# Shaping a minibinder against an Acinetobacter phage tail assembly protein

Our target is a phage tail assembly protein from Acinetobacter, possibly a single domain of it. The site is largely helical, mixing hydrophobic side chains with polar and charged ones.

Here is the target: MSIKDLNQENEQKFETPYSLQLIAPVDGPDGGKISHINLQEPTIAEIEVLTTNTQKFNSIKAFQIMLANHSELDVPTIKKIGARDFSAIQKYYDYFFGD

And here is our starting minibinder, 94 residues long: ERERERERERFARRATRLLRRLKRRGPDEAERFLRALFRGEGGDAEELVRYIIAFVRSGDDEFVIPPPIFNAQMRFMYRLLLLFLKIFLKYFLQ

A model of the two together, with the target as the first chain:
């Protein structure tokens, strides 16, 4: 959500790590609400793992695994993230891979 | 409705740029990559892959997303497609 404003988005492009506030908080494994998710610039090693997992599984699973590692959550929790929040997450990572 | 249509058009333009580059690899290589992206997902993801493969095997120069498959459930797939096309073209092309 916080990166949908073009002016604010420009200022936030350079922030890593970045704590994204979720539009729809999700239930964590301990019963608490997760209201923020930590995002990070991927390393080259993580990009290699992402590619390997894409070939081993598919792109969806590969991305979920990377996101779970960056956020210090698990894949089941990542799967609870709403579509608008996931769109913001994808925009954040899209920044690092250029056009 | 108008906003959804504009979003679909923006997405199609971004996809066209990346898919033209993938298409230049040859249709067999492009298809192998595309089938790995959503392997095992079924449903609308399979339909999306079929339309994309048809584009990369065609002489068409512009990818068009059929309105029925551009919906909220599939936005994840479209955005993930664009992200992985960029990664593939940047890191795994010669």
């Amino acid at each position: 959500m916080s990166i949908k404003d073009l002016n604010q988005e420009n200022e936030q492009k350079f922030e890593t790590p970045y704590s994204l506030q979720l539009i729809a908080p999700v239930d964590g494994p301990d019963g608490g609400k997760i209201s923020h998710i930590n995002l990070q610039e991927p390393t080259i090693a993580e990009i290699e793992v992402l590619t390997t997992n894409t070939q081993k599984f598919n792109s969806i699973k590969a991305f979920q695994i990377m996101l779970a590692n960056h956020s210090e959550l698990d894949v089941p929790t990542i799967k609870k993230i709403g579509a608008r929040d996931f769109s913001a997450i994808q925009k954040y990572y899209d920044y690092f891979f250029g056009d | 409705e108008r906003e959804r249509e504009r979003e679909r058009e923006r997405f199609a333009r971004r996809a066209t740029r990346l898919l033209r580059r993938l298409k230049r690899r040859g249709p067999d290589e492009a298809e192998r990559f595309l089938r790995a992206l959503f392997r095992g997902e079924g449903g609308d993801a399979e339909e999306l892959v079929r339309y994309i493969i048809a584009f990369v095997r065609s002489g068409d120069d512009e990818f068009v997303i059929p309105p029925p498959i551009f919906n909220a459930q599939m936005r994840f797939m479209y955005r993930l497609l664009l992200l992985f096309l960029k990664i593939f073209l940047k890191y795994f092309l010669q």

Every structure and binding effect we discuss is computed, not measured. Each candidate edits the working design, the best binder so far. Edited residues are always the binder's, and the partners they touch are the target's.

## Around the target's Ser59

We begin with Arg14→Tyr and Leu80→Trp. Arg14, in helix 1, forms a salt bridge with the target's Asp94, while Leu80, in helix 4, rests against Ser59, Ile60 and Phe63.

The pair is predicted to weaken binding, so we keep the starting design. No reliable pose emerges; tryptophan may be too bulky here, but we cannot separate the edits.

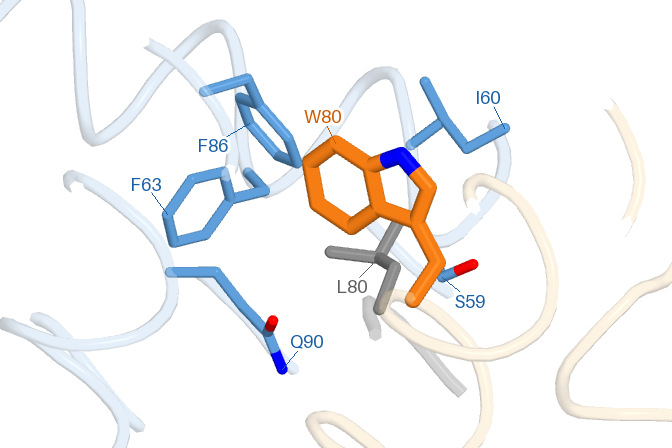
Leu80→Trp, with the old side chain gray, the new one orange, and target residues including Ser59, Ile60 and Phe63 blue. Throughout, dashed lines are the polar contacts of just the one model drawn; the discussion ignores those that don't recur across predictions.

Now take Ala36→Gln, Leu80→Asn and Leu83→Ile. Ala36, in helix 2, only grazes the target around Thr54 and Phe57. Leu80 sits as before, and Leu83 touches Phe63 and Phe97.

This candidate is expected to be a much stronger binder and becomes the working design. Gln36 hydrogen-bonds to the backbone of Thr54 and Gln55, Asn80 bonds to Ser59, and Ile83 meets Gln90, Asp94 and Phe97. The amides plausibly help by satisfying polar groups, though the credit is shared.

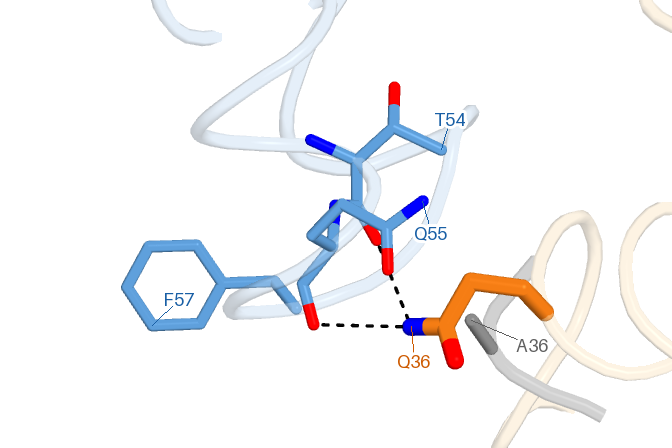
Ala36→Gln beside the target's Thr54, Gln55 and Phe57.

Next come Arg13→Glu and Gln36→Tyr. Arg13 brushes the target's Leu6, and Gln36 makes those backbone bonds.

Predicted binding weakens, and we keep neither edit. Glu13 finds no lasting partner. Tyr36 bonds to Gln55 but misses Thr54, and the binder's Leu37 lets go of Ser59, so the ring may displace its neighbour.

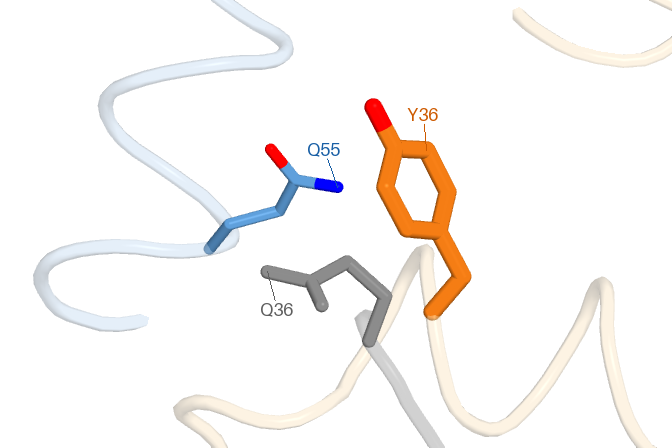
Gln36→Tyr beside the target's Gln55, with the old binder laid onto the new pose.

## Helix 4 and the target's Asp94 and Phe97

Consider Phe84→Leu, Lys86→Tyr and Phe92→Leu. Phe84 lies against the target's Leu50, Ser59 and Phe63. Lys86 pairs with Asp94 and bonds to the backbone there and at Gly98, while Phe92, just past the helix, touches Glu48 and Thr51.

Together they are predicted to weaken binding sharply and are dropped. Without a trustworthy pose, we can only suspect the loss of aromatic bulk and positive charge.

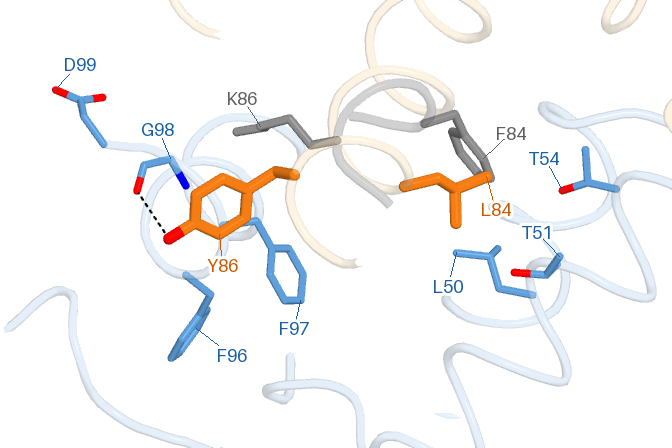
Lys86→Tyr and Phe84→Leu, with target residues including Leu50, Thr54, Phe97 and Gly98.

What about Gln36→Met, Lys86→Glu and Ile87→Lys? Gln36 holds the target's backbone, Lys86 its Asp94, and Ile87 leans on Phe97.

We expect a far weaker binder, so the working design stands. The pose is uncertain, but chemistry suggests trouble: methionine cannot donate glutamine's hydrogen bonds, glutamate would face acidic residues, and lysine puts charge at a hydrophobic contact.

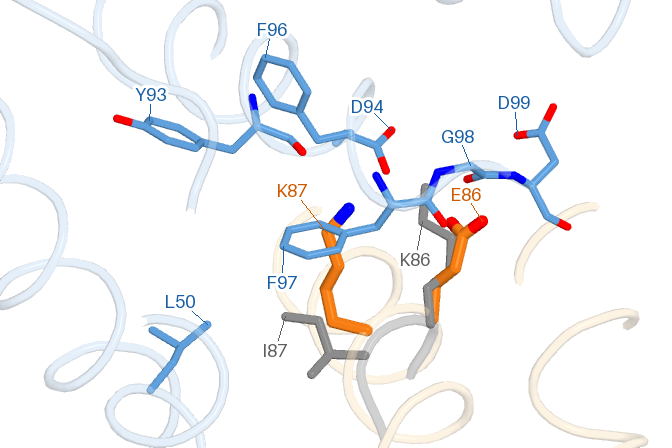
Lys86→Glu and Ile87→Lys laid onto the earlier design's pose, near the target's Asp94, Phe97 and Asp99.

Our next candidate carries Glu47→Ala in helix 3, Arg75→Glu in helix 4, and Phe92→Met. Only Phe92 has steady partners, the target's Glu48 and Thr51.

These edits are predicted to strengthen binding, and all go forward. Met92 keeps Thr51, Glu75 bonds to Ser87, and Ala47 has no regular contact. The binder's Glu7 also pairs with the target's Lys91. Perhaps an acid at position 75 suits that lysine's surroundings better than arginine does.

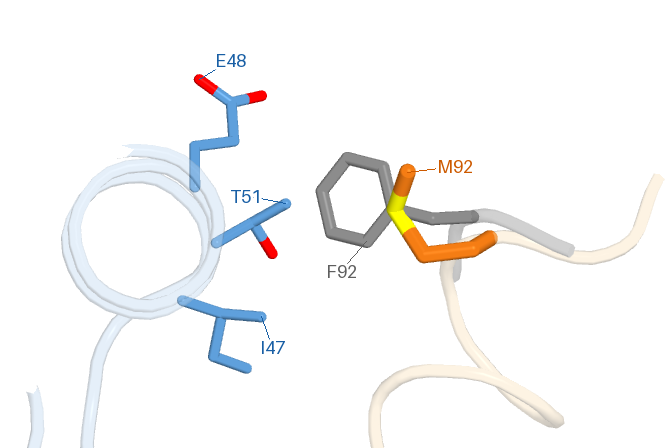
Phe92→Met beside the target's Ile47, Glu48 and Thr51.

Now we try Arg14→Lys and Lys86→Met. Both old residues form salt bridges with the target's Asp94.

The candidate is expected to be a weaker binder and is set aside. Lys14 preserves its bridge, whereas Met86 simply lies against Phe97 and Asp99. Losing the charge at position 86 is the likelier cost, even though the binder's Arg17 picks up Asp99.

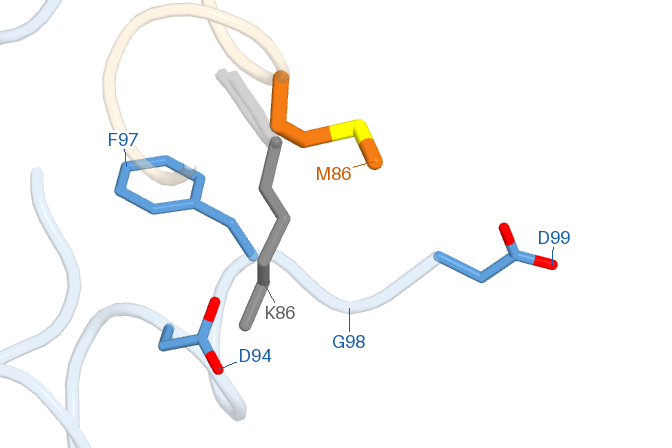
Lys86→Met among the target's Asp94, Phe97, Gly98 and Asp99.

## The end of helix 2 and its loop

Here the edits are Gln36→Met, Leu37→Ala and Lys90→Leu. Gln36 bonds to the target's Thr54 and Gln55 backbone. Leu37 touches Ser59 and hydrogen-bonds to it through its own backbone, and Lys90 has no steady partner.

Binding is predicted to weaken greatly, and we discard the set. No dependable pose explains why, though changing adjacent anchors could loosen helix 2.

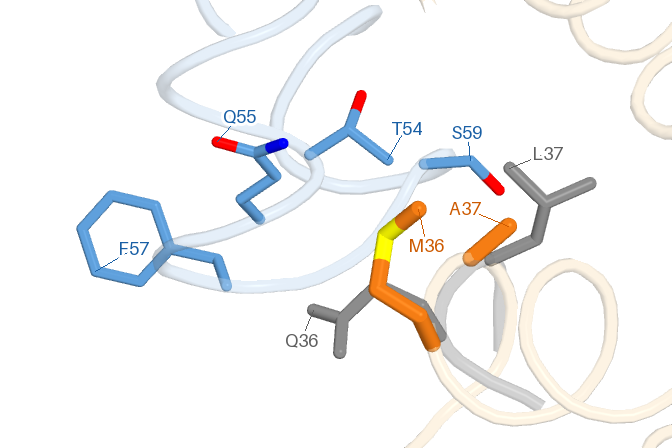
Gln36→Met and Leu37→Ala near the target's Thr54, Gln55, Phe57 and Ser59.

Move along to Phe38→Leu and Arg39→Phe. Phe38 rests on the target's Ile60, and Arg39, in the loop, bonds to the backbone of Gln55, Lys56 and Phe57.

The expected result is a much weaker binder, which we leave behind. Its placement is unresolved, but a phenyl ring cannot replace arginine's hydrogen-bond donors, and that may matter.

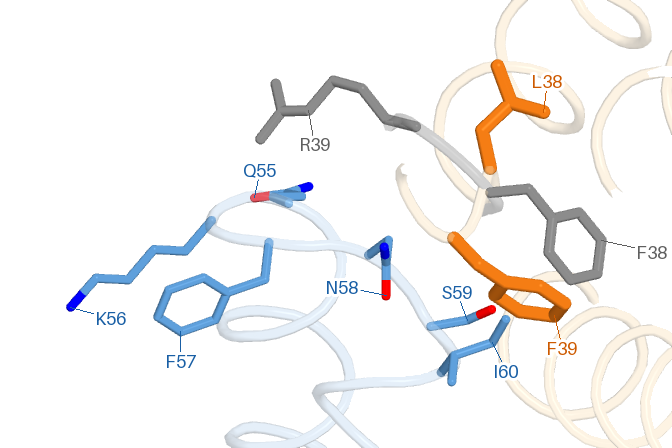
Arg39→Phe and Phe38→Leu laid onto the earlier design's pose, beside target residues Gln55 through Ile60.

Then come Arg10→Asn, Leu37→Asn and Ile87→Met. Arg10 just reaches the target's Glu11, Leu37 holds Ser59, and Ile87 touches Phe97.

This combination is predicted to weaken binding severely and goes no further. In a shifted pose, Asn10 has no stable contact and Met87 extends to Ile47 and Leu50. Asn37 trades Ser59 for Gln55, and the binder's Gln36 loses its backbone partners, which suggests that helix 2 has slipped out of register.

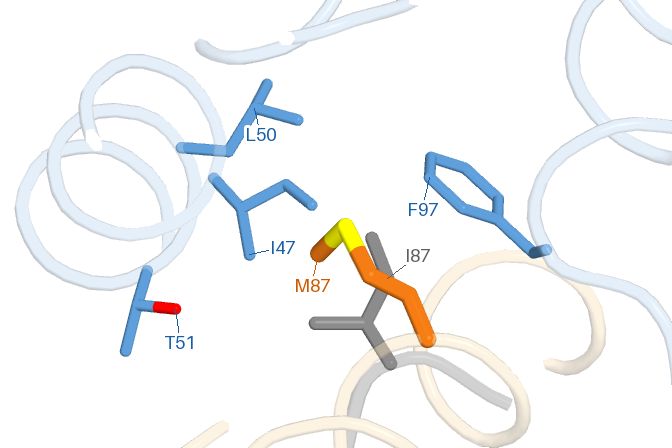
Ile87→Met with the target's Ile47, Leu50, Thr51 and Phe97.

Suppose we make Leu37→Ile, Glu41→Trp and Lys90→Arg. Leu37 is on the target's Ser59, Glu41 bonds to Asn58 and touches Ile60, and Lys90 remains unpaired.

A far weaker binder is predicted, so nothing carries over. Ile37 retains only part of the Ser59 bonding, Trp41 keeps Ile60 but loses Asn58, and Arg90 skims Phe97. The binder's Phe38 and Phe76 both leave Ile60, possibly crowded out by tryptophan.

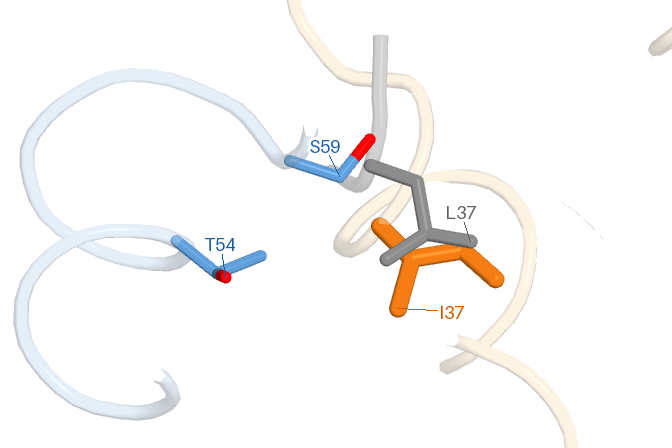
Leu37→Ile beside the target's Thr54 and Ser59.

Now combine Arg39→Leu, Glu75→Lys and Phe84→Leu. Arg39 grips the target's backbone, Glu75 bonds to Ser87, and Phe84 nestles among Leu50, Ser59, Ala62 and Phe63.

Modelled binding weakens considerably, and the working design stays. The pose moves: Leu39 hardly reaches Gln55, Lys75 has no steady partner, and Leu84 touches Thr54 and Ser59. Each edit gives up an interaction, so any could contribute.

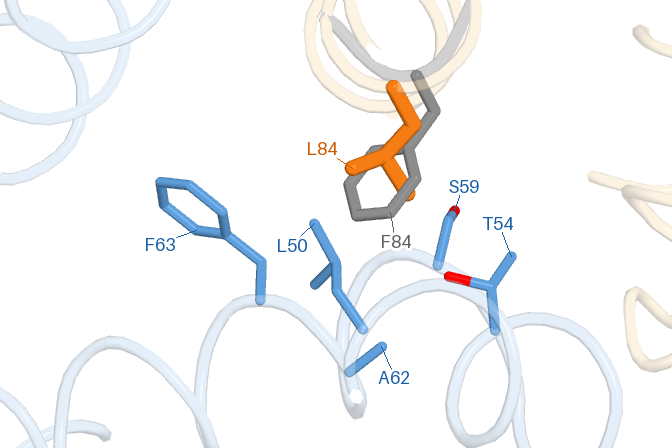
Phe84→Leu among the target's Leu50, Thr54, Ser59, Ala62 and Phe63.

## Along the target's Ala83 to Lys91

Turn to Phe11→Tyr and Phe76→Val. Phe11 has no regular target contact. Phe76, in helix 4, touches the target's Ile60 and Phe86, and its backbone bonds to Gln90.

We expect a stronger binder, and both edits enter the working design. Tyr11 still lacks a partner, while Val76 exchanges Ile60 for Ala83. The binder's Met77 and Asn80 settle onto Ile60, so the smaller residue may allow a closer fit. The predicted gain comes despite lost salt bridges from the binder's Glu7 and Arg14.

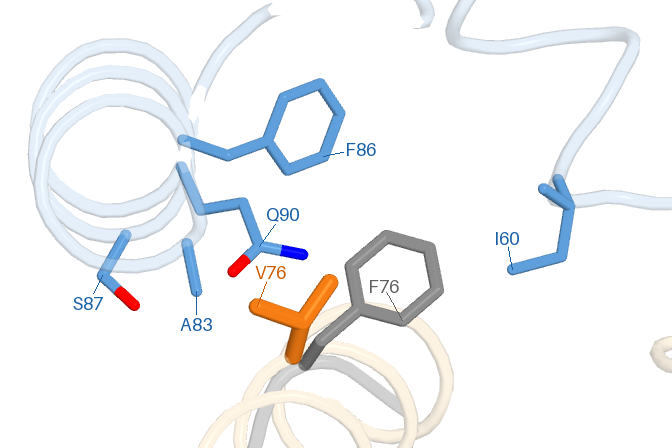
Phe76→Val with the target's Ile60, Ala83, Phe86, Ser87 and Gln90.

Next are Ala72→Val, Val76→Asn and Phe84→Met. Ala72 grazes the target's Ala83, Val76 touches Ala83 and Phe86, and Phe84 sits between Leu50 and Phe63.

The edits are predicted to weaken binding substantially and are not kept. Val72 meets Ala83 and Asn76 adds hydrogen bonds to Ala83 and Ser87, but Met84 loses Ala62 and Phe63. Extra polar contacts apparently cannot repay poorer hydrophobic packing.

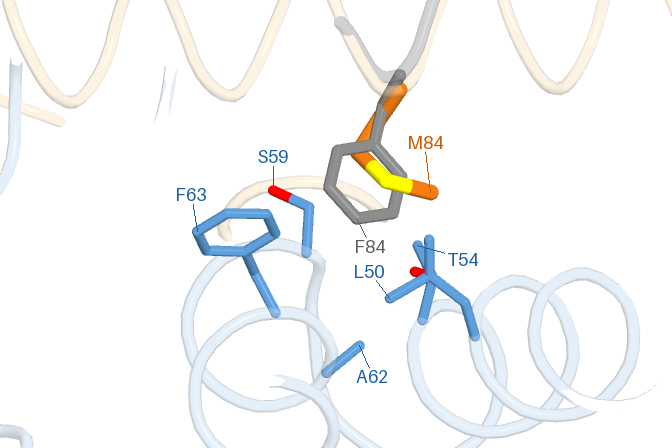
Phe84→Met among the target's Leu50, Thr54, Ser59, Ala62 and Phe63.

Take Ala15→Leu and Arg79→Asn. Ala15 has no steady partner; Arg79 lies on the target's Gln90, close to the positive Lys91.

This pair is predicted to strengthen binding, and we adopt it. Leu15 makes no lasting contact, Asn79 bonds to Ser87 and Gln90, and the binder's Glu7 and Arg14 regain their salt bridges. Replacing charge repulsion with hydrogen bonds is a likely reason, although Leu15 may help indirectly.

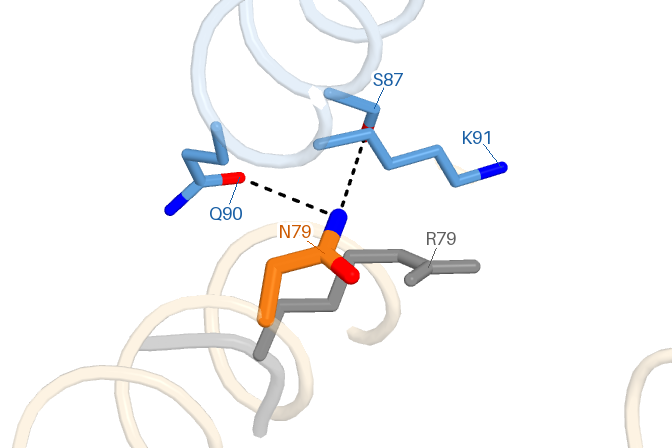
Arg79→Asn beside the target's Ser87, Gln90 and Lys91.

Now pair Ala72→Val with Tyr91→Met. Ala72 lightly touches the target's Ala83 and Ser87, and Tyr91 rests on Ile47.

Predicted binding is essentially unchanged, so we retain the working design. Val72 contacts the target's Ala83 and Arg84, and Met91 moves to Thr51. The edits may each be neutral, or they may cancel.

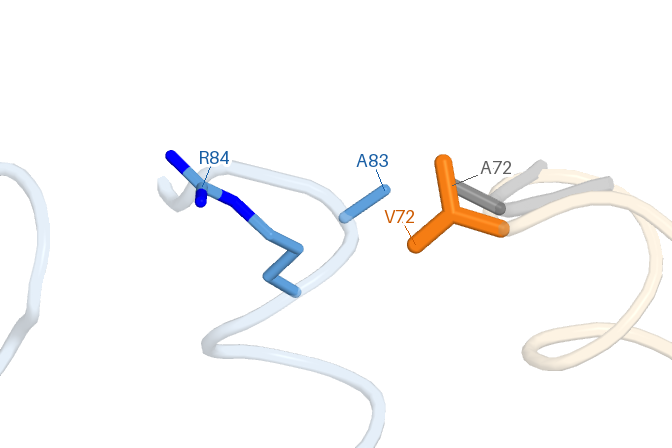
Ala72→Val beside the target's Ala83 and Arg84.

## The whole interface

The best design overall carries Phe11→Tyr, Ala15→Leu, Ala36→Gln, Glu47→Ala, Arg75→Glu, Phe76→Val, Arg79→Asn, Leu80→Asn, Leu83→Ile and Phe92→Met. It is expected to be a much stronger binder than the start, and its interface is modelled with confidence.

Here is its sequence: ERERERERERYARRLTRLLRRLKRRGPDEAERFLRQLFRGEGGDAEALVRYIIAFVRSGDDEFVIPPPIFNAQMEVMYNNLLIFLKIFLKYMLQ

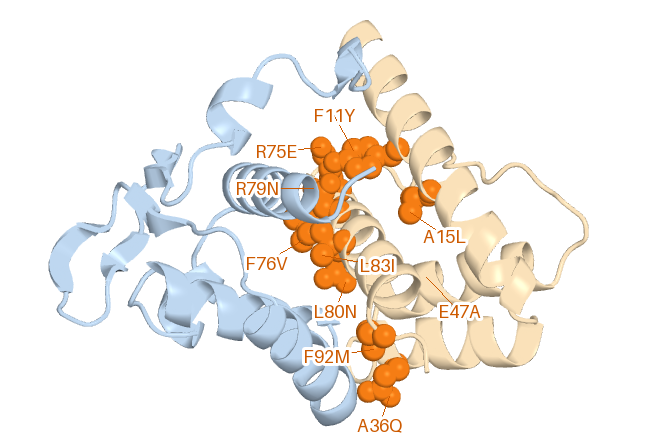
The final complex, with the target pale blue, the binder pale orange, and side chains that differ from the start as orange spheres.

So what does this target want? Because edits always come in groups, our answers for single positions are inferences. Facing the target's Thr54 to Ile60, the predictions favor hydrogen-bond donors at the binder's Gln36, Arg39 and Asn80. They also favor keeping Leu37 against Ser59, Phe38 against Ile60 and Glu41 bonded to Asn58.

Along binder helix 4, they favor aromatic Phe84 against the target's Leu50 and Phe63, compact Val76 against Ala83 and Phe86, and hydrophobic Ile83 and Ile87 against Phe97. Charges are best matched locally, with the binder's Lys86 by the target's Asp94, and acidic Glu75 and neutral Asn79 near the target's Ser87 and Lys91.

The predictions argue against large rings at binder positions 36, 41 and 80, hydrophobic replacements for Arg39, and swapping out Leu37, even for isoleucine. They also disfavor removing the ring of Phe84, giving up the positive charge of Lys86, and placing positive residues near the target's Lys91.